# Designing an antibody against glycerol-3-phosphate cytidylyltransferase

Target, glycerol-3-phosphate cytidylyltransferase from Staphylococcus aureus: MKRVITYGTYDLLHYGHIELLRRAREMGDYLIVALSTDEFNQIKHKKSYYDYEQRKMMLESIRYVDLVIPEKGWGQKEDDVEKFDVDVFVMGHDWEGEFDFLKDKCEVIYLKRTEGISTTKIKQELYGKDAK

Starting antibody Fv, with heavy and light chains each numbered sequentially: VH: EVQLVQSGAEVKKPGSSVKVSCKASGGTFSSQLISWVRQAPGQGLEWMGAIIPKSGLTNYAQKFQGRVTITADESTSTAYMELSSLRSEDTAVYYCARQDYDEDAVEYWGQGTLVTVSS VL: NFMLTQPHSVSESPGKTVTISCTRSSGKAGLGSVQWYQQRPGSAPTTVIYEDTKRPSGVPDRFSGSIDSSSNSASLTISGLKTEDEADYYCQSIDPITTEDVFGGGTKLTVL

The predicted pose of the binder on its target:
Amino acid sequence: MKRVITYGTYDLLHYGHIELLRRAREMGDYLIVALSTDEFNQIKHKKSYYDYEQRKMMLESIRYVDLVIPEKGWGQKEDDVEKFDVDVFVMGHDWEGEFDFLKDKCEVIYLKRTEGISTTKIKQELYGKDAK
Amino acid sequence: EVQLVQSGAEVKKPGSSVKVSCKASGGTFSSQLISWVRQAPGQGLEWMGAIIPKSGLTNYAQKFQGRVTITADESTSTAYMELSSLRSEDTAVYYCARQDYDEDAVEYWGQGTLVTVSS
Amino acid sequence: NFMLTQPHSVSESPGKTVTISCTRSSGKAGLGSVQWYQQRPGSAPTTVIYEDTKRPSGVPDRFSGSIDSSSNSASLTISGLKTEDEADYYCQSIDPITTEDVFGGGTKLTVL
């Protein structure tokens, strides 16, 4: 079994999120998504629209996602790779190089975003250029 | 109105411990993130760690891991920072800062507590 | 190592505009949420910008924050400078790996 892990908040799910998850799943046989808790988002000075349980329910409904675990805190990524015997660590391309310290434990891959899609752009199109 | 009131100045000997309190008023204490930041004389700001009182989740700067303990008491709306094995380099003003997740996420700072470590 | 670099000092005349930079010195990930703090001598810091561009209630609109993703930098801009703006200014963001708060070294603003 080839295990893949990826991390994120996954708030206001859109096609780009689904495409990232599909591509991550294709790199192995089992996809783990570590989902940021509301408390961890607060530490990151970030507030999601949906709470953790709502975001977890939506992720668990996606056919490409095999397991959702909480991302609760600091430095968890190295421990997760070891605990879950991860073969492939996947992040978006904006993170290029930042997790290369994991390369001695697993394969590290950075995926490009789906162009033309973002939560910010969707909000702007729904509410006009002054979207909140 | 958000206020953070810290305990008074302390003079400590090397090798001892200090525990600084930070009482929060205004807002909901359980929804807060309480951070501890110090500033040595003439120096910049240095983050020590933080706590989320609702969950008890703590995070410590690696530099202070093993020497710092941050706690919170919801019944008194008070956070505490304890620093052990004090050295003269620990002489600084210690600030608590508060961010309320249920509000605008603005950080509000306490007045600071001077801790002097000298023999 | 995640470090935030600020100029050591800046100066400008009353009524003019000053910009203070805050640059991540290495890595390709962007800055996380950026806060700016003002500290007058002998006083605790106060927040003048949070979440990159937002002002707390009571902070004048002559204070503004911005992000330049292409250079991994943030800026604090103060227009219509007043002598009361003379202070030290610190940027702060989150180390994306350790999730520790990281402060810039601070910038002393002198209003001449």
């Amino acid at each position: 079994m080839k295990r893949v892990i990826t991390y994120g908040t996954y708030d206001l799910l859109h096609y780009g999120h689904i495409e990232l998850l599909r591509r991550a799943r294709e790199m192995g046989d089992y996809l783990i998504v570590a989902l940021s808790t509301d408390e961890f988002n607060q530490i990151k000075h970030k507030k999601s629209y949906y709470d953790y349980e709502q975001r977890k329910m939506m992720l668990e409904s996606i056919r490409y996602v095999d397991l959702v675990i909480p991302e609760k805190g600091w430095g968890q990524k190295e421990d997760d790779v070891e605990k879950f015997d991860v073969d492939v660590f996947v992040m978006g391309h904006d993170w290029e190089g930042e997790f290369d310290f994991l390369k001695d434990k697993c394969e590290v891959i950075y995926l490009k975003r789906t162009e033309g899609i973002s939560t910010t752009k969707i909000k702007q199109e729904l509410y006009g250029k002054d979207a909140k | 109105e958000v206020q953070l009131v810290q305990s008074g100045a302390e003079v400590k000997k090397p090798g001892s411990s200090v525990k600084v309190s930070c009482k929060a008023s205004g807002g909901t204490f359980s929804s807060q993130l309480i951070s501890w930041v110090r500033q040595a004389p003439g120096q910049g700001l240095e983050w020590m760690g933080a706590i989320i009182p609702k969950s008890g989740l703590t995070n410590y700067a690696q530099k202070f891991q093993g020497r710092v303990t941050i706690t919170a008491d919801e019944s008194t709306s008070t956070a505490y920072m304890e620093l052990s094995s004090l050295r003269s380099e620990d002489t600084a003003v210690y600030y608590c800062a508060r961010q309320d997740y249920d509000e605008d996420a603005v950080e509000y700072w306490g007045q600071g507590t001077l801790v002097t470590v000298s023999s | 190592n995640f470090m935030l670099t600020q100029p050591h000092s800046v100066s400008e005349s009353p009524g003019k505009t000053v910009t203070i930079s805050c640059t991540r010195s290495s890595g390709k990930a962007g800055l996380g949420s950026v806060q700016w703090y003002q500290q007058r001598p002998g006083s605790a810091p106060t927040t003048v910008i949070y979440e990159d561009t937002k002002r707390p209630s009571g902070v004048p609109d002559r204070f503004s924050g911005s992000i330049d993703s292409s250079s991994n930098s943030a800026s604090l801009t103060i227009s219509g400078l007043k002598t009361e703006d003379e202070a030290d200014y610190y940027c702060q963001s989150i180390d994306p790996i350790t999730t520790e708060d990281v402060f810039g070294g601070g910038t002393k603003l002198t209003v001449l």

All structures and outcomes here are predicted, not measured.

## Mutant 1

Problem: Is light P96I predicted to bind better than the starting baseline?

Solution: No, it is predicted to be comparable. A branched hydrophobic side chain replaces rigid proline in CDR-L3, but neither design docks reliably enough for contacts to explain the result.

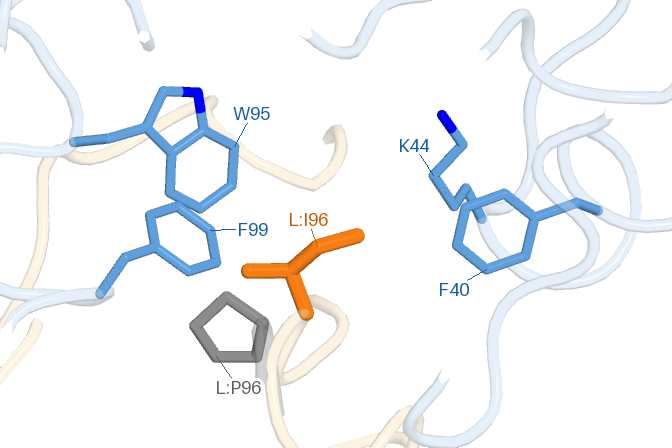
Light P96I with target F40, K44, W95 and F99, showing the old side chain in gray, the new in orange and target residues in blue. The close-ups each come from a single predicted structure, whose polar contacts are dashed; some don't hold up in repeat predictions, and the text doesn't count them.

## Mutant 2

Problem: Is heavy Q99S/light T99H an upgrade?

Solution: No, a predicted downgrade. One side chain shrinks in CDR-H3 and another grows in CDR-L3. Docking remains uncertain, so the cause is unclear.

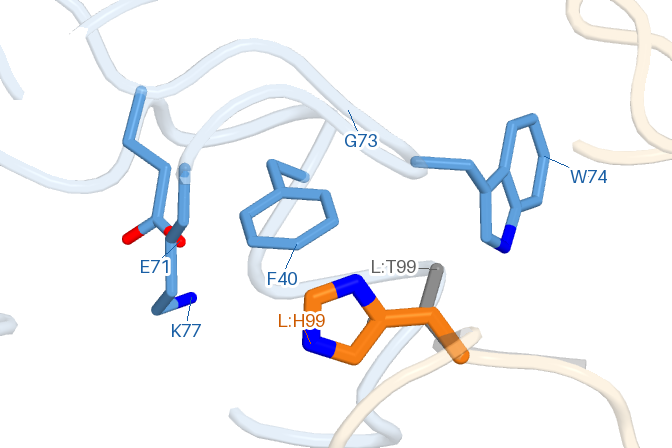
Light T99H with target F40, E71, G73, W74 and K77.

## Mutant 3

Problem: Would you expect heavy Q32L/I52V to destabilise the complex?

Solution: No, predicted stability stays about the same. CDR-H1 loses an amide and CDR-H2 a little bulk, with no trustworthy contacts before or after.

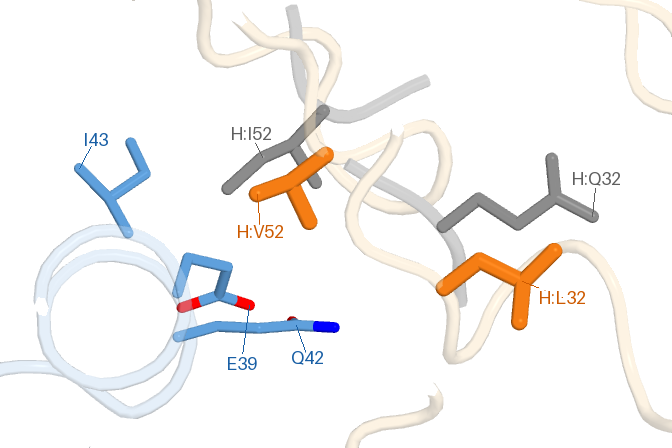
Heavy Q32L/I52V with target E39, Q42 and I43.

## Mutant 4

Problem: Determine whether predicted binding rises after heavy I52V/Y101I.

Solution: No, it falls in the model. CDR-H3 loses an aromatic ring, but that change is not isolated, and the binding geometry remains unresolved.

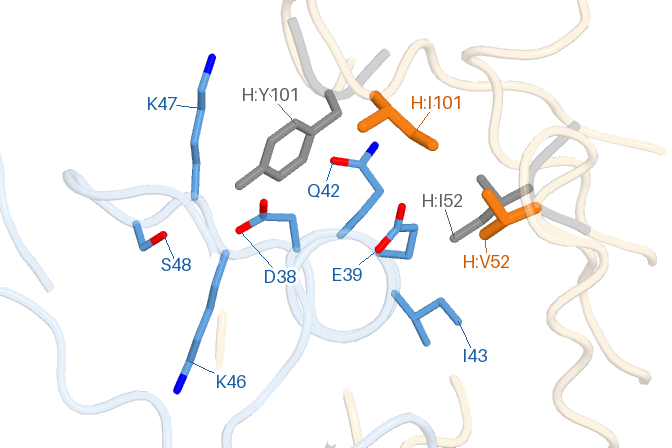
Heavy I52V/Y101I with target D38, E39, Q42, I43, K46, K47 and S48.

## Mutant 5

Problem: Claim: light P96R is predicted to bind better than the baseline. Agree or disagree?

Solution: Agree, predicted binding improves, making this the baseline. A credible complex emerges, with the CDR-L3 arginine against target W95. Arginine's flat, charged tip suits aromatic rings, which may explain why it helps here and isoleucine does not.

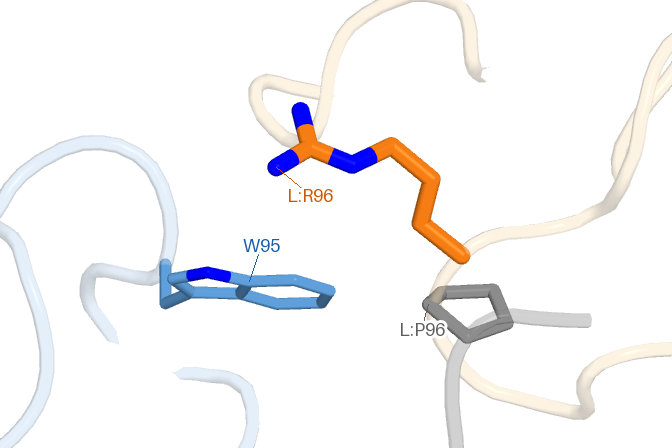
Light P96R with target W95.

## Mutant 6

Problem: What is the expected affinity change for heavy Y101Q/light A29L/light I94L?

Solution: A predicted decrease. In the baseline, heavy Y101 lies against target D38, Q42 and K47 and hydrogen-bonds to K47 and S48. Light A29 in CDR-L1 meets target W95, and light I94 in CDR-L3 meets target I43 and K44. The mutant loses reliable docking, and no single replacement can be blamed.

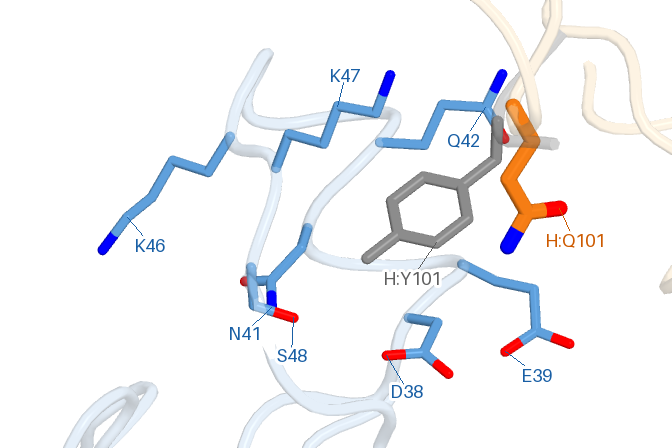
Heavy Y101Q with target D38, E39, N41, Q42, K46, K47 and S48.

## Mutant 7

Problem: Is heavy D100H predicted to be the better binder?

Solution: No, it is predicted to be worse. This CDR-H3 aspartate only grazes target Q42, yet histidine leaves the docking uncertain. So faint a contact does not explain the loss.

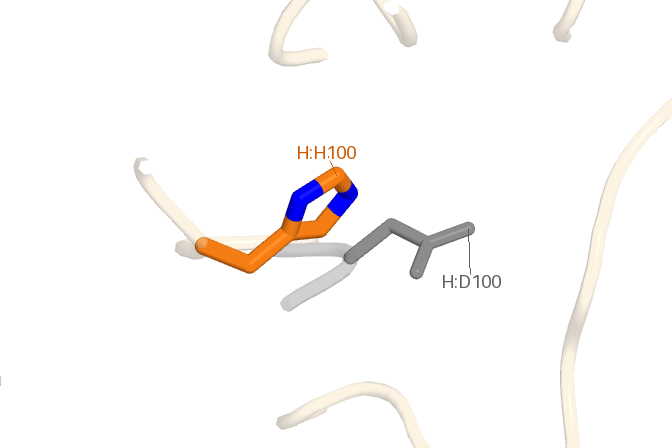
Heavy D100H, with the old binder overlaid on the new pose and no target residue close enough to draw.

## Mutant 8

Problem: Is heavy L57R/heavy Q99M/light G32E an upgrade?

Solution: Yes, a large predicted upgrade, and the new baseline. Heavy 57 in CDR-H2 exchanges packing against target I43 and W74 for a hydrogen bond to the target K72 backbone, a job suited to arginine's reach. Heavy 99 keeps its backbone bond and packing with target Q42, while flexible, nonpolar methionine rests against target H45 instead of hydrogen-bonding to it. Light E32 in CDR-L1 brushes target W74 and W95, where glycine has no lasting contact. Individual contributions cannot be separated.

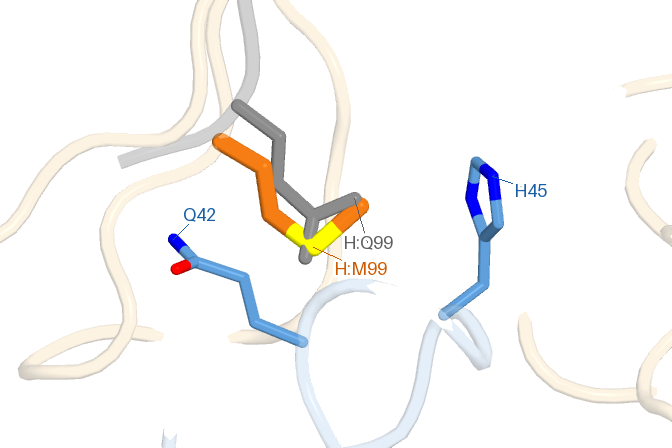
Heavy Q99M with target Q42 and H45.

## Mutant 9

Problem: Would you expect heavy L33Y/light T99M to destabilise the complex?

Solution: Yes, the predicted destabilisation is large. In the baseline, heavy L33 in CDR-H1 sits against target Q42 and I43, while light T99 skims target I43 and W74. With both enlarged, no dependable binding mode remains, possibly through crowding.

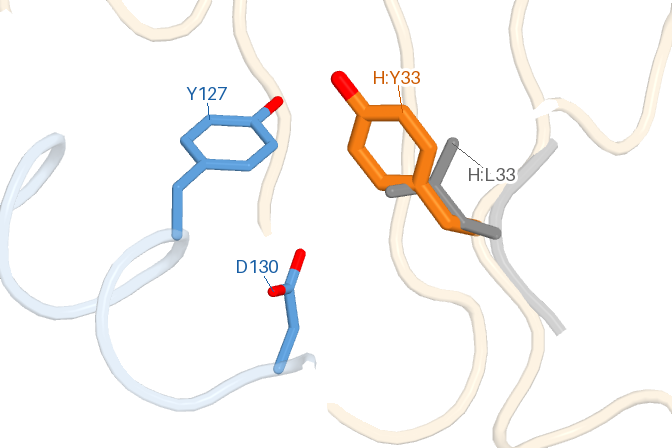
Heavy L33Y with target Y127 and D130, the old binder overlaid on the new pose.

## Mutant 10

Problem: Determine whether predicted binding rises after heavy L33Y alone.

Solution: No, it stays about flat in the model, and the baseline stands. Tyrosine keeps contact with target I43 and trades target Q42 for H45. This tolerance implicates light T99M, alone or with the tyrosine, in mutant 9.

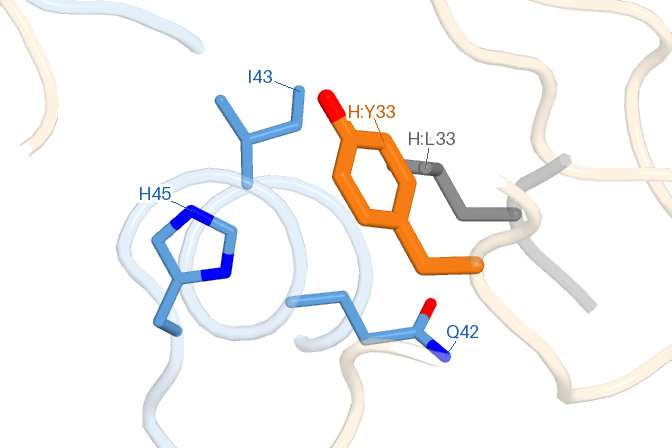
Heavy L33Y with target Q42, I43 and H45.

## Mutant 11

Problem: Claim: heavy R57D/E103Q is predicted to bind better than the baseline. Agree or disagree?

Solution: Disagree; predicted binding is probably worse. Heavy D57 loses the bond to the target K72 backbone and only grazes target W74, plausibly because aspartate is short and cannot donate that bond. Heavy 103 in CDR-H3 skims target K47 either way.

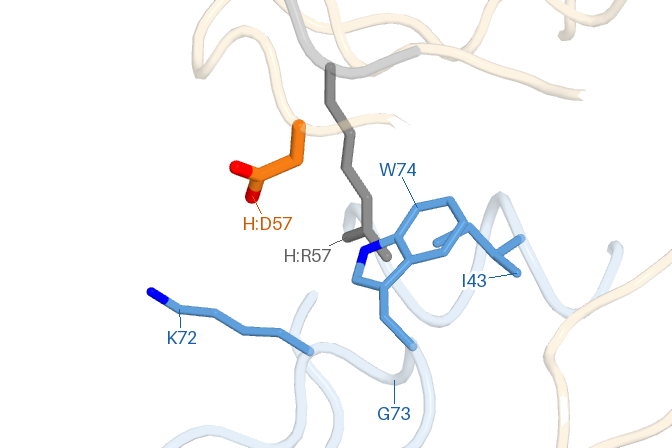
Heavy R57D with target I43, K72, G73 and W74.

## Mutant 12

Problem: What is the expected affinity change for heavy S31T/heavy M99H/light I94L?

Solution: A predicted decrease. Heavy 31 in CDR-H1 keeps its backbone bond to target Q42, and light 94 still meets target I43 and W74. Heavy H99 retains target H45 but loses its bond and packing with Q42. The rigid ring may fit less well than methionine, though it is not tested alone.

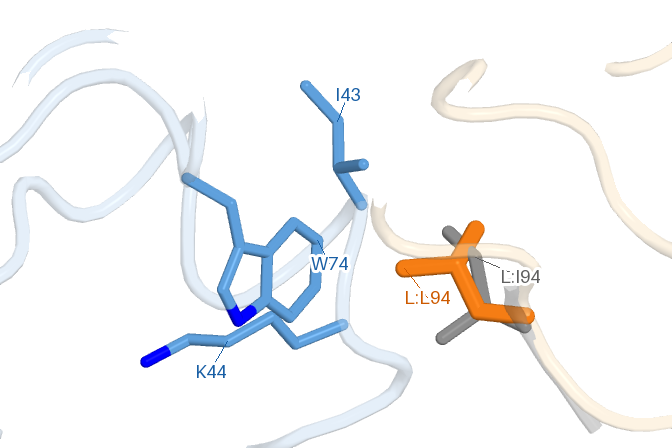
Light I94L with target I43, K44 and W74.

## Mutant 13

Problem: Is heavy Y101S/light I94V predicted to be the better binder?

Solution: Yes, it is predicted to be better and becomes the baseline. Heavy S101 gives up tyrosine's packing with target Q42 and backbone bond to target K47, while light V94 keeps target W74 but loses I43. Meanwhile, the backbone bond to target Q42 passes from heavy M99 to heavy L33, and light T99 settles against target W74. The smaller side chains may let neighbours seat better.

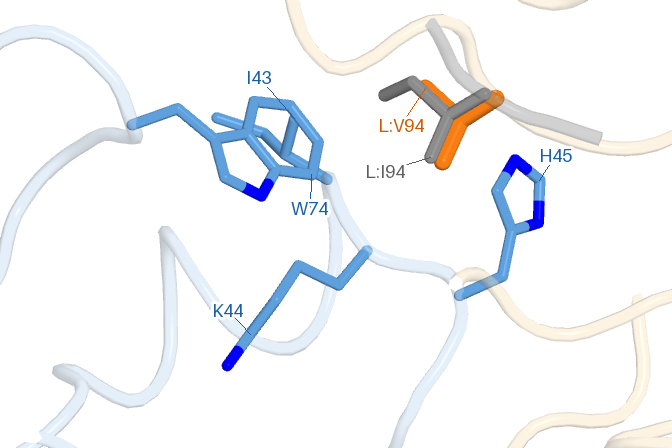
Light I94V with target I43, K44, H45 and W74.

## Mutant 14

Problem: Is light S33D/Y50Q an upgrade?

Solution: No, a predicted downgrade. Light 33 in CDR-L1 loses its hydrogen bond to the target K44 backbone, perhaps for want of serine's hydroxyl, and merely brushes target K46. Light 50, in the framework, trades a faint contact with target K132 for a bond to the target H45 backbone. Bonds from heavy R57 to target K72 and light Q92 to target H45 disappear.

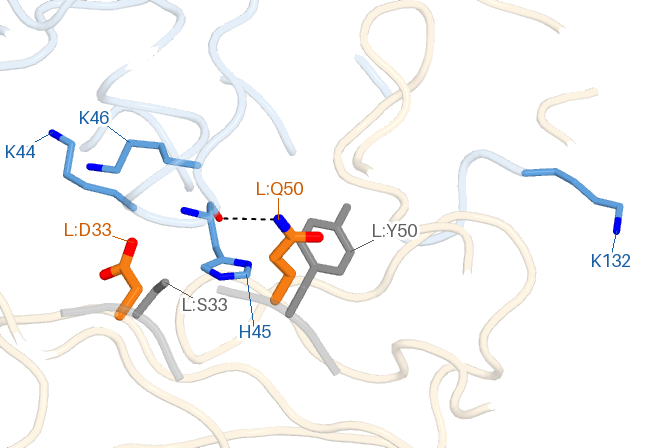
Light S33D/Y50Q with target K44, H45, K46 and K132.

## Mutant 15

Problem: Would you expect light T53D to destabilise the complex?

Solution: No, modelled stability is about unchanged, and the baseline stays. Neither residue at this CDR-L2 position holds a lasting target contact, which may explain the tolerance here.

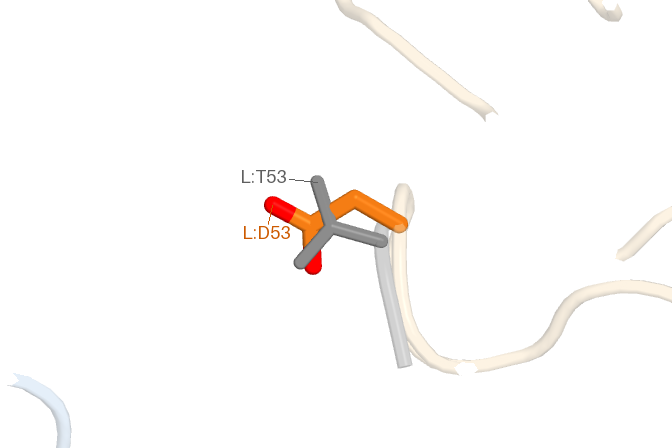
Light T53D, with no target residue close enough to draw.

## Mutant 16

Problem: Determine whether predicted binding rises after heavy L33Y/light T53D/light R96P.

Solution: No, it is predicted to fall. Light P96 keeps target W74 but loses arginine's packing with W95 and salt bridge to target E98. Heavy Y33 still meets target Q42 and I43 but lacks the backbone bond, and light D53 grazes target T120. The losses could matter, but none is isolated.

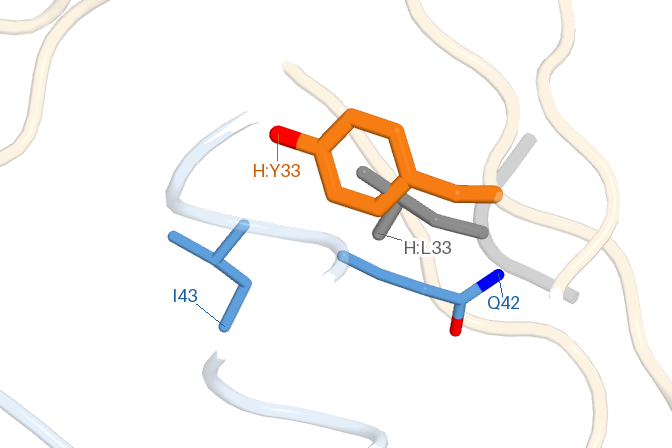
Heavy L33Y with target Q42 and I43.

## Mutant 17

Problem: Claim: heavy S31N/light T53D/light T99M is predicted to bind better than the baseline. Agree or disagree?

Solution: Disagree; predicted binding is worse. Heavy N31 keeps the backbone bond to target Q42, and light D53 makes no stable contact. Light M99 reaches target I43 as well as W74, while heavy L33 loses target I43 and heavy R57 its bond to target K72. Methionine may displace its neighbours, consistent with mutant 9.

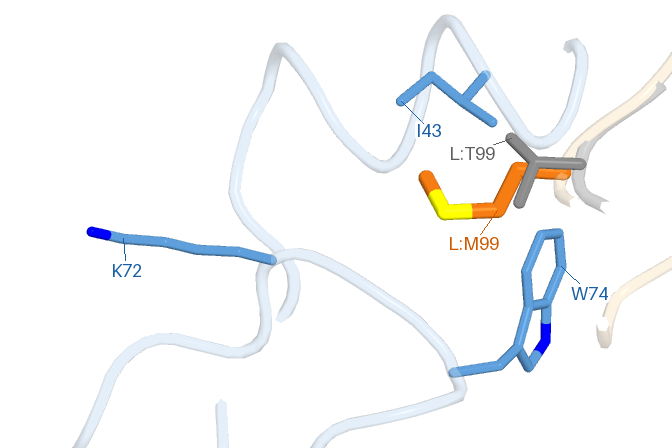
Light T99M with target I43, K72 and W74.

## Mutant 18

Problem: What is the expected affinity change for heavy L33Y/light R96P?

Solution: None to speak of is predicted, so the baseline stays. Light 96 again loses target W95 and E98, and heavy 33 its backbone bond to target Q42. New contacts, including a salt bridge from heavy R57 to target E39, may compensate. Light R96 thus seems dispensable here, and comparison with mutant 16 suggests that light T53D carries a cost in this combination.

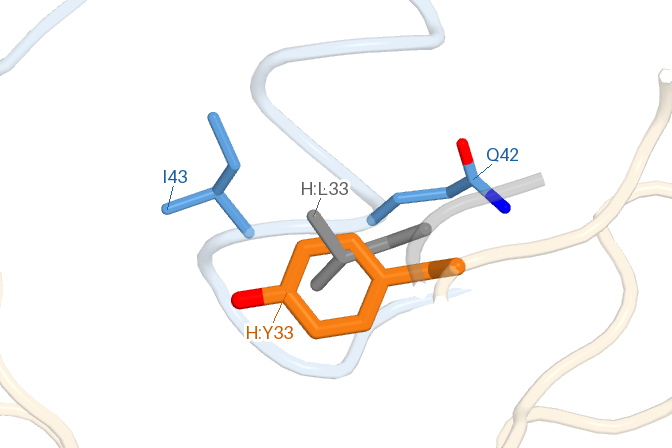
Heavy L33Y with target Q42 and I43.

## What the predictions favor

The best design is mutant 13, carrying heavy L57R/Q99M/Y101S and light G32E/I94V/P96R: VH: EVQLVQSGAEVKKPGSSVKVSCKASGGTFSSQLISWVRQAPGQGLEWMGAIIPKSGRTNYAQKFQGRVTITADESTSTAYMELSSLRSEDTAVYYCARMDSDEDAVEYWGQGTLVTVSS VL: NFMLTQPHSVSESPGKTVTISCTRSSGKAGLESVQWYQQRPGSAPTTVIYEDTKRPSGVPDRFSGSIDSSSNSASLTISGLKTEDEADYYCQSVDRITTEDVFGGGTKLTVL

It is predicted to bind far better than the start, with moderate confidence in its interface.

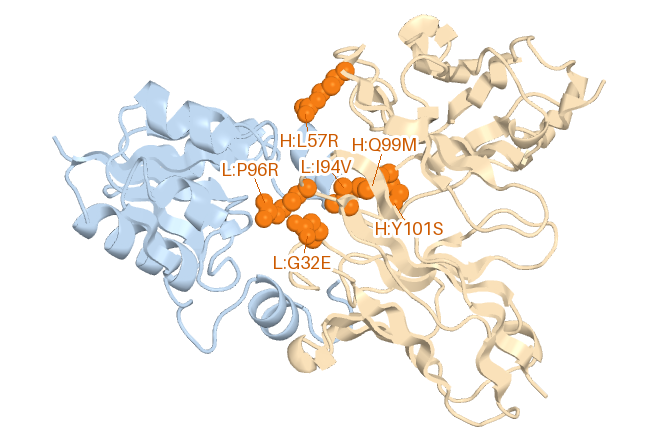
The final complex, with the target pale blue, the binder pale orange and side chains that differ from the start as orange spheres.

The predictions favor a mix of packing and hydrogen bonds along target Q42 to K47. Nonpolar heavy L33, M99 and A105 supply packing, while the backbones of heavy S31 and L33 bond to target Q42. Among polar side chains, light S33 bonds to the target K44 backbone, and light Q92 and D101 to target H45.

Around target W74, they favor compact light V94 and T99. Light L31 and R96 cover target W95, and the arginine also pairs with target E98, though its benefit depends on context. At the edges, a long hydrogen-bond donor at heavy 57 reaches the target K72 backbone, and acidic heavy D104 pairs with target K132.

The predictions disfavor histidine at heavy 100. On evidence from combined replacements only, they also disfavor bulky residues at light 99, leucine at light 94, serine or histidine at heavy 99, and aspartate at light 33 and probably at heavy 57.